# Reshaping a minibinder against a moth odorant binding protein

The surface covered by this binder was mostly helical, a stretch of leucine, methionine and aromatic side chains interspersed with lysines and polar groups. It belonged to odorant binding protein 5 from Grapholitini moths.

Target sequence: MSFNNFVVFIAVCLSYSVQADSVANMKMKYLQYMLTCAEQHSVATTDLKEVTQQKMLKDDNVKCMFACVFKMTGMTDDEGNLSVEGIKQVTELVYANNPEKKAMSEDFIKACKHVNDEELTGEKKECQRAALIFKCSVENSASR

Starting binder sequence: MFEEFVKKIKKSNLSEEQLIRLIDELEEEIENGEPTGEVVGDPEIREVLKILLEIFQLFFSFLIQ

Folding the sequences together gives this model.
């Protein structure tokens, strides 16, 4: 009973929820992606519990897990950089023709696209950048 | 860890409706700090889902709020 059966279950749920709002679909996709990427990067439940407590990504495997999640959602490009077009596409998918949500996503882009310009050295630069993206997103949410 | 979680979800035979209700309940718990009603479901499934939902809210709250 593999990851594929869980993925099929989530996809079926999304199909039968034709009247479900786009936010519910996004939550289900993210849960699927998190489980997939956690398995691929050997992330334990206790590692994720630390994320909820510390509100930051500390361990390399957790950073790489979120790099994986961000790529699967389209929020980052193939090099792990924040994708302005990807964020706009996700926002439009979830909130079609909603000026307030478009403005909120543009504010997020303005606040956090600087992570693409961070000089990173060493190994796993995409994973390191994912940690910067996560941190910036949390800080941007807290300023509200 | 997640291998155990996937096995438990499969064994639980949760329907789509039950999963949606569980997610809504867990989100309420996250916001209020305690269960809003009678606790239903496997405690381990609830704990893992709650962790994942908390992380989702940390990252995506600016997009969905």
């Amino acid at each position: 009973m593999s990851f594929n059966n869980f993925v099929v279950f989530i996809a079926v749920c999304l199909s039968y929820s034709v009247q479900a709002d786009s936010v519910a679909n996004m939550k289900m996709k993210y849960l699927q992606y998190m489980l997939t990427c956690a398995e691929q990067h050997s992330v334990a439940t206790t590692d994720l519990k630390e994320v909820t407590q510390q509100k930051m990504l500390k361990d390399d495997n957790v950073k790489c897990m979120f790099a994986c999640v961000f790529k699967m959602t389209g929020m980052t490009d193939d090099e792990g950089n924040l994708s302005v077009e990807g964020i706009k596409q996700v926002t439009e998918l979830v909130y079609a023709n909603n000026p307030e949500k478009k403005a909120m996503s543009e504010d997020f882009i303005k606040a956090c696209k600087h992570v693409n310009d961070e000089e990173l050295t060493g190994e796993k630069k995409e994973c390191q950048r994912a940690a910067l993206i996560f941190k910036c997103s949390v800080e941007n949410s807290a300023s509200r | 860890m997640f291998e155990e979680f996937v096995k438990k979800i499969k064994k639980s035979n949760l329907s789509e409706e039950q999963l949606i209700r569980l997610i809504d309940e867990l989100e309420e718990e996250i916001e209020n700090g305690e269960p809003t009603g009678e606790v239903v479901g496997d405690p381990e499934i609830r704990e893992v889902l709650k962790i994942l939902l908390e992380i989702f809210q940390l990252f995506f709250s600016f997009l969905i709020q």

The 65-residue minibinder met this surface with three helices and a C-terminal tail. All structures and binding effects described here were computed, and would need confirming by experiment. Every mutation was in the binder, and each trial modified the running best, initially the starting design.

## Trial 1: lysine in place of Glu27, valine of Glu47, tyrosine of Phe60, leucine of Phe62

Relative to the running best, these mutations made the predicted interaction weaker, and they were dropped. Glu27 had formed a salt bridge with target Lys27, so a lysine there may have introduced repulsion. The two phenylalanines had rested against target Tyr30, Met75 and Phe108. The mutant could not be placed reliably, leaving its contacts unknown.

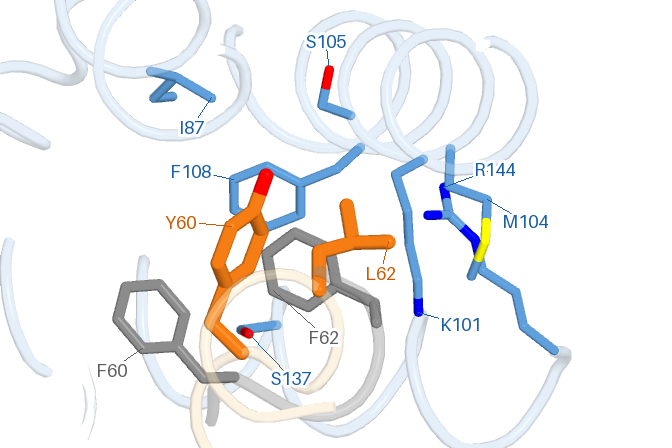
Leucine in place of Phe62 and tyrosine of Phe60, with old side chains gray, new ones orange and target residues, including Phe108, blue. The close-ups each come from a single predicted structure, whose polar contacts are dashed; the description keeps to bonds found in a majority of the models.

## Trial 2: alanine in place of Phe59, proline of Ser61, tyrosine of Phe62

The modelled effect on binding was a large improvement, and this design became the running best. Ala59 gave up most of the ring's contacts but kept target Phe134 and a backbone hydrogen bond to target Ser137. Pro61 traded a hydrogen bond for packing against target Phe108, Ser137, Asn140 and Ser141. Tyr62 reached beyond target Phe108 to Met75, Ile87 and Ser105.

A small residue ending the third helix, followed closely by a rigid proline, may have seated the tail better, though no single mutation could be credited.

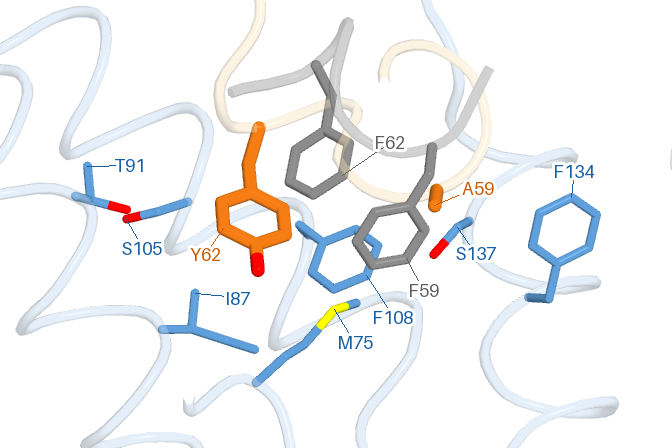
Tyrosine in place of Phe62 and alanine of Phe59, with target Met75, Phe108 and Phe134.

## Trial 3: isoleucine in place of Glu16, tyrosine of Ile23, aspartate of Leu63, leucine of Gln65

The model returned greatly impaired binding, and the set was discarded. Leu63 had nestled against target Met26, Tyr30 and Val90, with a backbone hydrogen bond to target Tyr95. Asp63 exchanged all this for a salt bridge to target Lys101, probably poor compensation for lost hydrophobic burial. Leu65 lost a backbone hydrogen bond, and Tyr23 shifted from target Leu31 to Lys27.

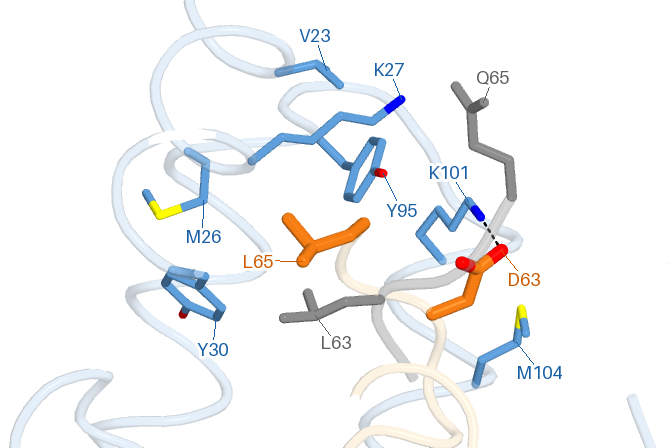
Aspartate in place of Leu63 and leucine of Gln65, with target Met26, Tyr30 and Lys101.

## Trial 4: methionine in place of Phe2, lysine of Glu3 and Leu58

These mutations left the predicted interaction about as strong as before, so the running best stood. Lys3 removed a like-charge pairing with target Glu39, but Lys58 lost target Phe134 and Met2 lost target Leu35 and Leu48. Gains and losses may have cancelled.

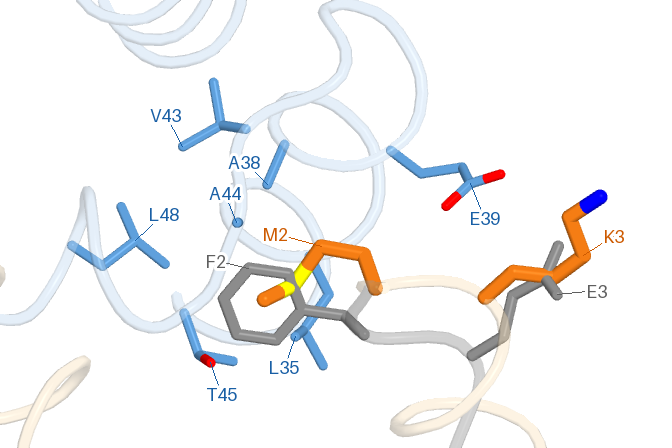
Methionine in place of Phe2 and lysine of Glu3, with target Ala38, Glu39 and Thr45.

## Trial 5: serine in place of Phe2, glutamine of Leu58, phenylalanine of Leu63

The computed verdict was a probable impairment, and nothing was kept. Phe2 had covered a patch including target Leu35, Ala38 and Leu48, which small, polar Ser2 abandoned, a plausible source of the loss. Gln58 gained a hydrogen bond to the backbone of target Thr52 but packed less widely, while Phe63 preserved the leucine's contacts.

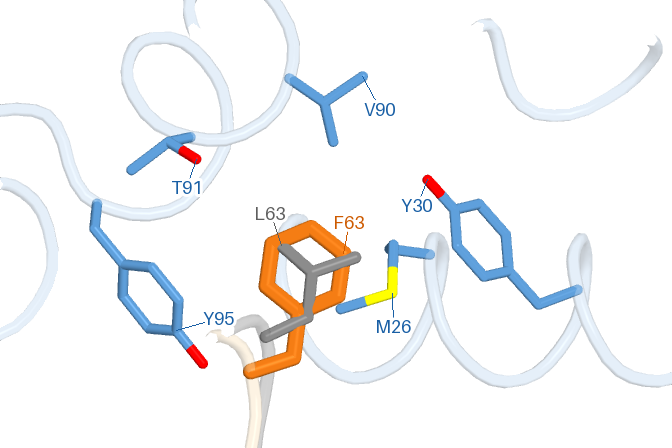
Phenylalanine in place of Leu63, with target Tyr30, Val90 and Tyr95.

## Trial 6: phenylalanine in place of Leu52, aspartate of Phe60, methionine of Tyr62

Model output showed severely impaired binding, and the running best stayed. Phe60 had lain among target Tyr30, Phe70, Thr73 and Met75, a largely nonpolar cluster that presumably suited a carboxylate poorly, as Asp60 found no lasting partner. Met62 left the tyrosine's site for target Tyr30 and Val90. Broader packing by Phe52 did not rescue the set.

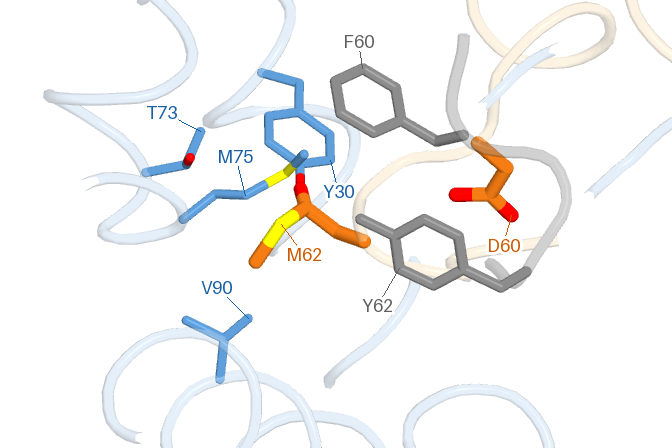
Methionine in place of Tyr62 and aspartate of Phe60, with target Tyr30 and Met75, the old binder overlaid on the new pose.

## Trial 7: valine in place of Phe56, histidine of Leu58, lysine of Tyr62, tyrosine of Leu63

Against the running best, these mutations made the predicted interaction much weaker and were rejected. Val56 only grazed the target, and His58 lost target Phe134 and Val138. Lys62 vacated the site at target Ile87 and Phe108, and Tyr63 moved in, giving up its backbone hydrogen bond to target Tyr95. Both helix packing and tail placement appeared to suffer.

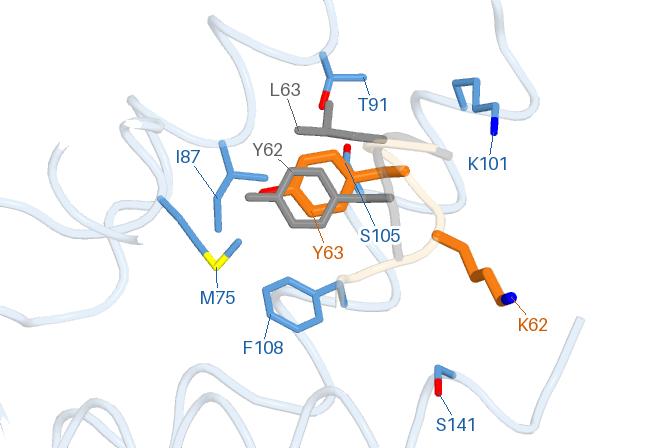
Tyrosine in place of Leu63 and lysine of Tyr62, with target Ile87, Lys101 and Phe108.

## Trial 8: methionine in place of Phe2 and Phe56, threonine of Val40, alanine of Glu47

The prediction was a probable improvement, and all four mutations entered the running best. Met56 kept target Lys27 and Tyr30 and exchanged target Met26 for Leu31 and Met34, suggesting that a flexible chain followed this helix better than a ring. Met2 covered less than phenylalanine had, Thr40 made no stable contact, and Ala47 gave up a salt bridge to target Lys49.

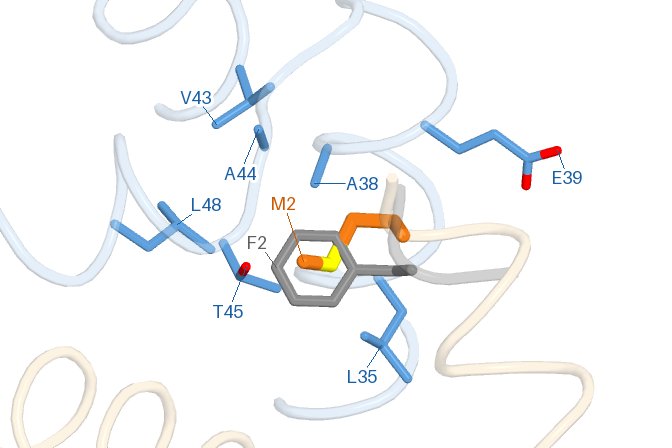
Methionine in place of Phe2, with target Ala38, Thr45 and Leu48.

## Trial 9: leucine in place of Met56, phenylalanine of Ala59, glycine of Pro61

The model reported impaired binding, so the set was dropped. Leu56 lost target Leu31 and Met34, and Gly61 shed nearly all the proline's packing, probably loosening the tail. Phe59 reached target Phe66 and Phe70 but lost the backbone hydrogen bond to target Ser137, while binder neighbours Leu58 and Phe60 lost contacts.

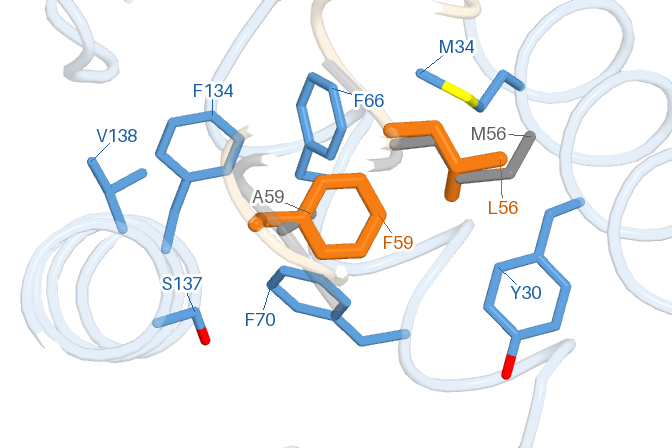
Phenylalanine in place of Ala59 and leucine of Met56, with target Tyr30, Phe70 and Phe134.

## Trial 10: methionine in place of Leu52, asparagine of Tyr62, serine of Gln65

These mutations made the predicted interaction neither clearly stronger nor weaker, and were not adopted. Met52 matched the leucine's contacts, and Ser65 hydrogen-bonded to target Lys101. Asn62 lost target Met75 and Ile87 but kept Phe108 and gained a hydrogen bond to target Ser105, which perhaps made up for the missing ring.

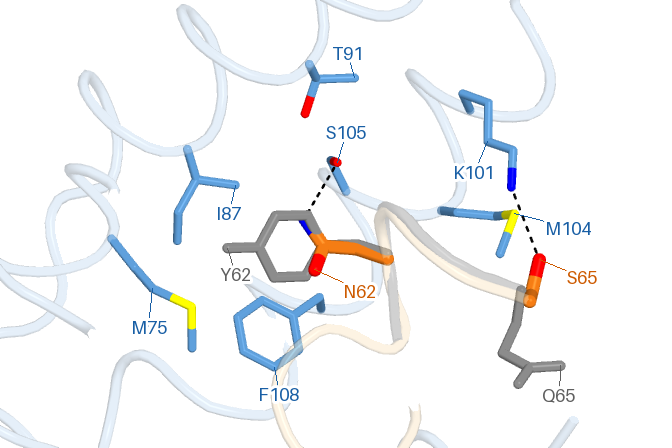
Asparagine in place of Tyr62 and serine of Gln65, with target Lys101, Ser105 and Phe108.

## Trial 11: isoleucine in place of Val6, valine of Thr36, asparagine of Ala59, phenylalanine of Tyr62

The expected effect on binding was an impairment, and the running best held. Asn59 set a polar amide against target Phe70 and Phe134, possibly at a desolvation cost, and lost the backbone bond to target Ser137. Phe62 retained the tyrosine's partners, Ile6 merely brushed the target, and Val36 made no lasting contact.

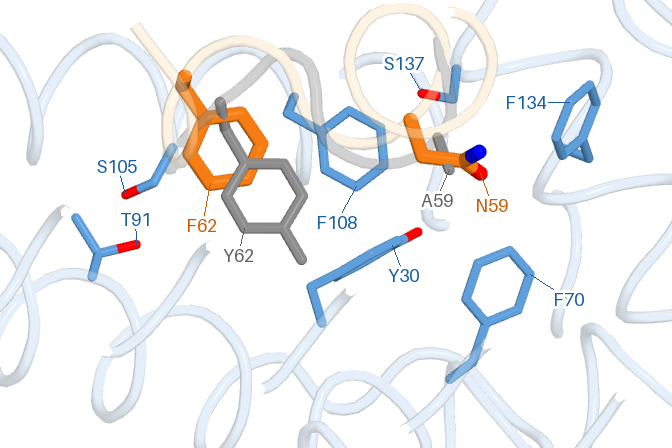
Phenylalanine in place of Tyr62 and asparagine of Ala59, with target Phe70, Phe108 and Ser137.

## Trial 12: leucine in place of Met56, phenylalanine of Ala59 and Tyr62

Modelling gave greatly impaired binding, and nothing was carried forward. Leu56 held only target Tyr30, Phe59 again gained packing but lost its backbone bond, and Phe62 lost target Met75 and Ile87. Binder Phe60 also lost target Phe70 and Thr73, suggesting that bulk at position 59 displaced its neighbours.

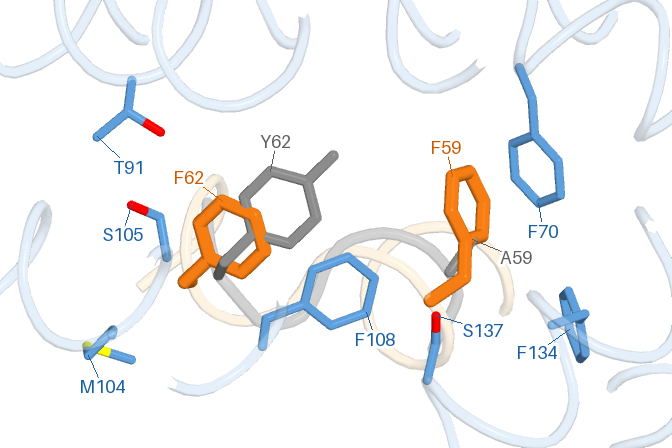
Phenylalanine in place of Tyr62 and Ala59, with target Phe70, Phe108 and Phe134.

## Trial 13: arginine in place of Ile51, leucine of Tyr62, valine of Ile64

Relative to the running best, this set weakened the predicted interaction and was discarded. Leu62 lost target Met75, Ile87 and Phe108, while the shorter Val64 let go of target Met26 and Lys27. New hydrogen bonds, from Arg51 to target Thr52 and from Leu62 through the backbone to target Tyr95, apparently could not replace that packing.

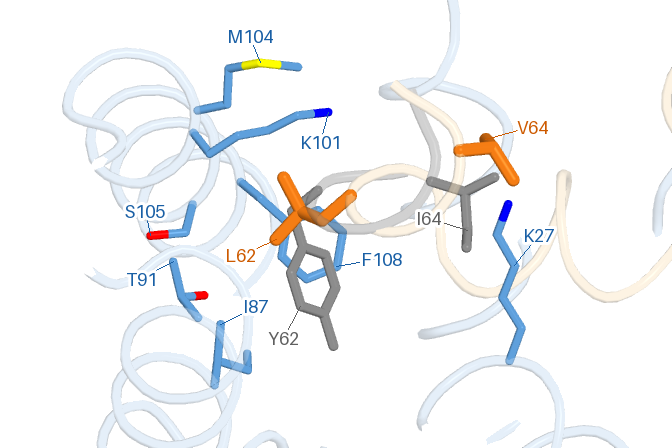
Leucine in place of Tyr62 and valine of Ile64, with target Lys27, Ile87 and Phe108.

## Trial 14: methionine in place of Ile23, alanine of Leu49, leucine of Ile51, isoleucine of Met56

The computed effect was a large impairment, leaving the running best unchanged. Ile56 lost target Lys27, Leu51 swapped target Leu48 for Thr52, and Ala49 lost a faint contact, while Met23 gained partners. These modest shifts did not explain so large a drop.

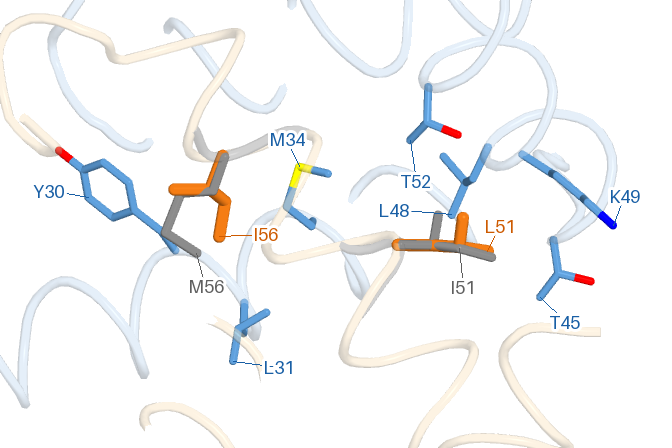
Isoleucine in place of Met56 and leucine of Ile51, with target Tyr30, Leu48 and Thr52.

## Trial 15: leucine in place of Ile9, methionine of Leu19

The model indicated improved binding, and both mutations joined the running best. Leu9 lightly touched target Leu35, where isoleucine had lacked a stable partner, and Met19 lay against target Met28 as leucine had. The contacts offered no clear reason for the gain.

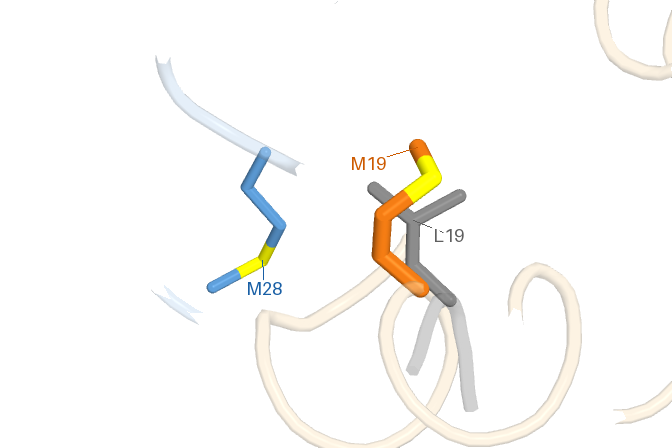
Methionine in place of Leu19, with target Met28.

## Trial 16: lysine in place of Glu3, threonine of Glu38

Compared with the running best, this pair left the predicted interaction about the same and was not kept. Lys3 stayed against target Glu39, and position 38 had no steady partner before or after. As in trial 4, removing the like-charge pairing brought no evident benefit, perhaps because water screened it.

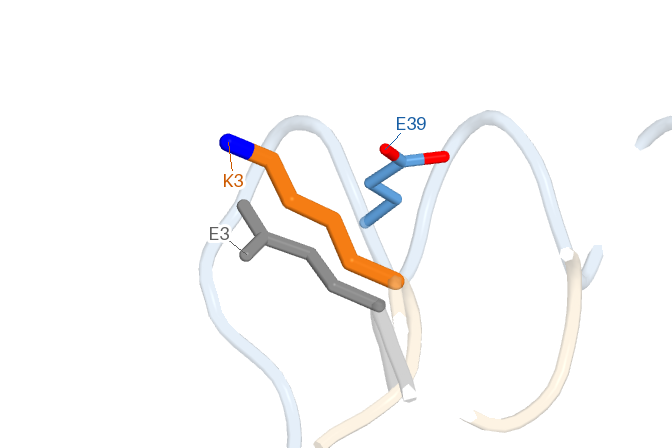
Lysine in place of Glu3, with target Glu39.

## The final design and what the target favored

The overall best came from trial 15 and also carried the mutations of trials 2 and 8. Its modelled interface was confident, and it was predicted to bind far better than the start.

Final binder sequence: MMEEFVKKLKKSNLSEEQMIRLIDELEEEIENGEPTGEVTGDPEIRAVLKILLEIMQLAFPYLIQ

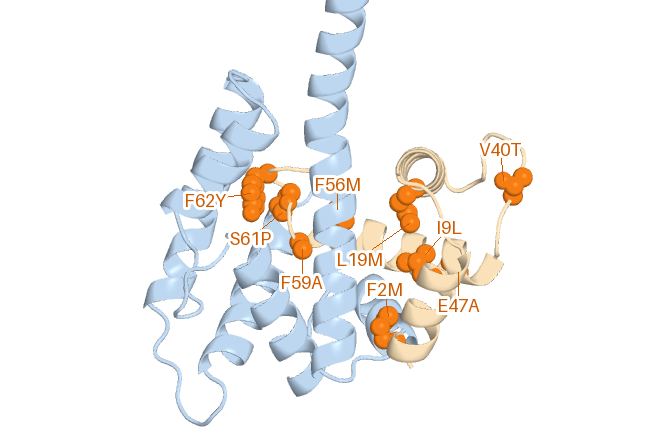
The final complex, with the target pale blue, the binder pale orange and side chains that differ from the start as orange spheres.

Because mutations always came in groups, preferences at single positions remained inferences. The predictions favored an interface carried by the binder's third helix and tail. Along that helix, hydrophobic Ile51, Leu52, Ile55 and Leu58 accompanied a flexible Met56 spanning target Lys27, Tyr30, Leu31 and Met34. On the other helices, nonpolar side chains at binder positions 2 and 19 covered target Ala38 and Met28, respectively.

Toward the tail, the predictions favored a small Ala59, an aromatic Phe60 against target Tyr30 and Phe70, a rigid Pro61, and a hydrophobic Leu63 beside target Val90. Tyr62 filled the site at target Ser105 and Phe108, where a hydrogen-bonding asparagine also seemed tolerable.

The choices to avoid, judging by the sets predicted to bind worse, were charges at binder positions 60, 62 and 63, bulk or polarity at 59, branched aliphatic chains at 56, and serine at 2. New salt bridges and hydrogen bonds seldom appeared to repay lost hydrophobic packing.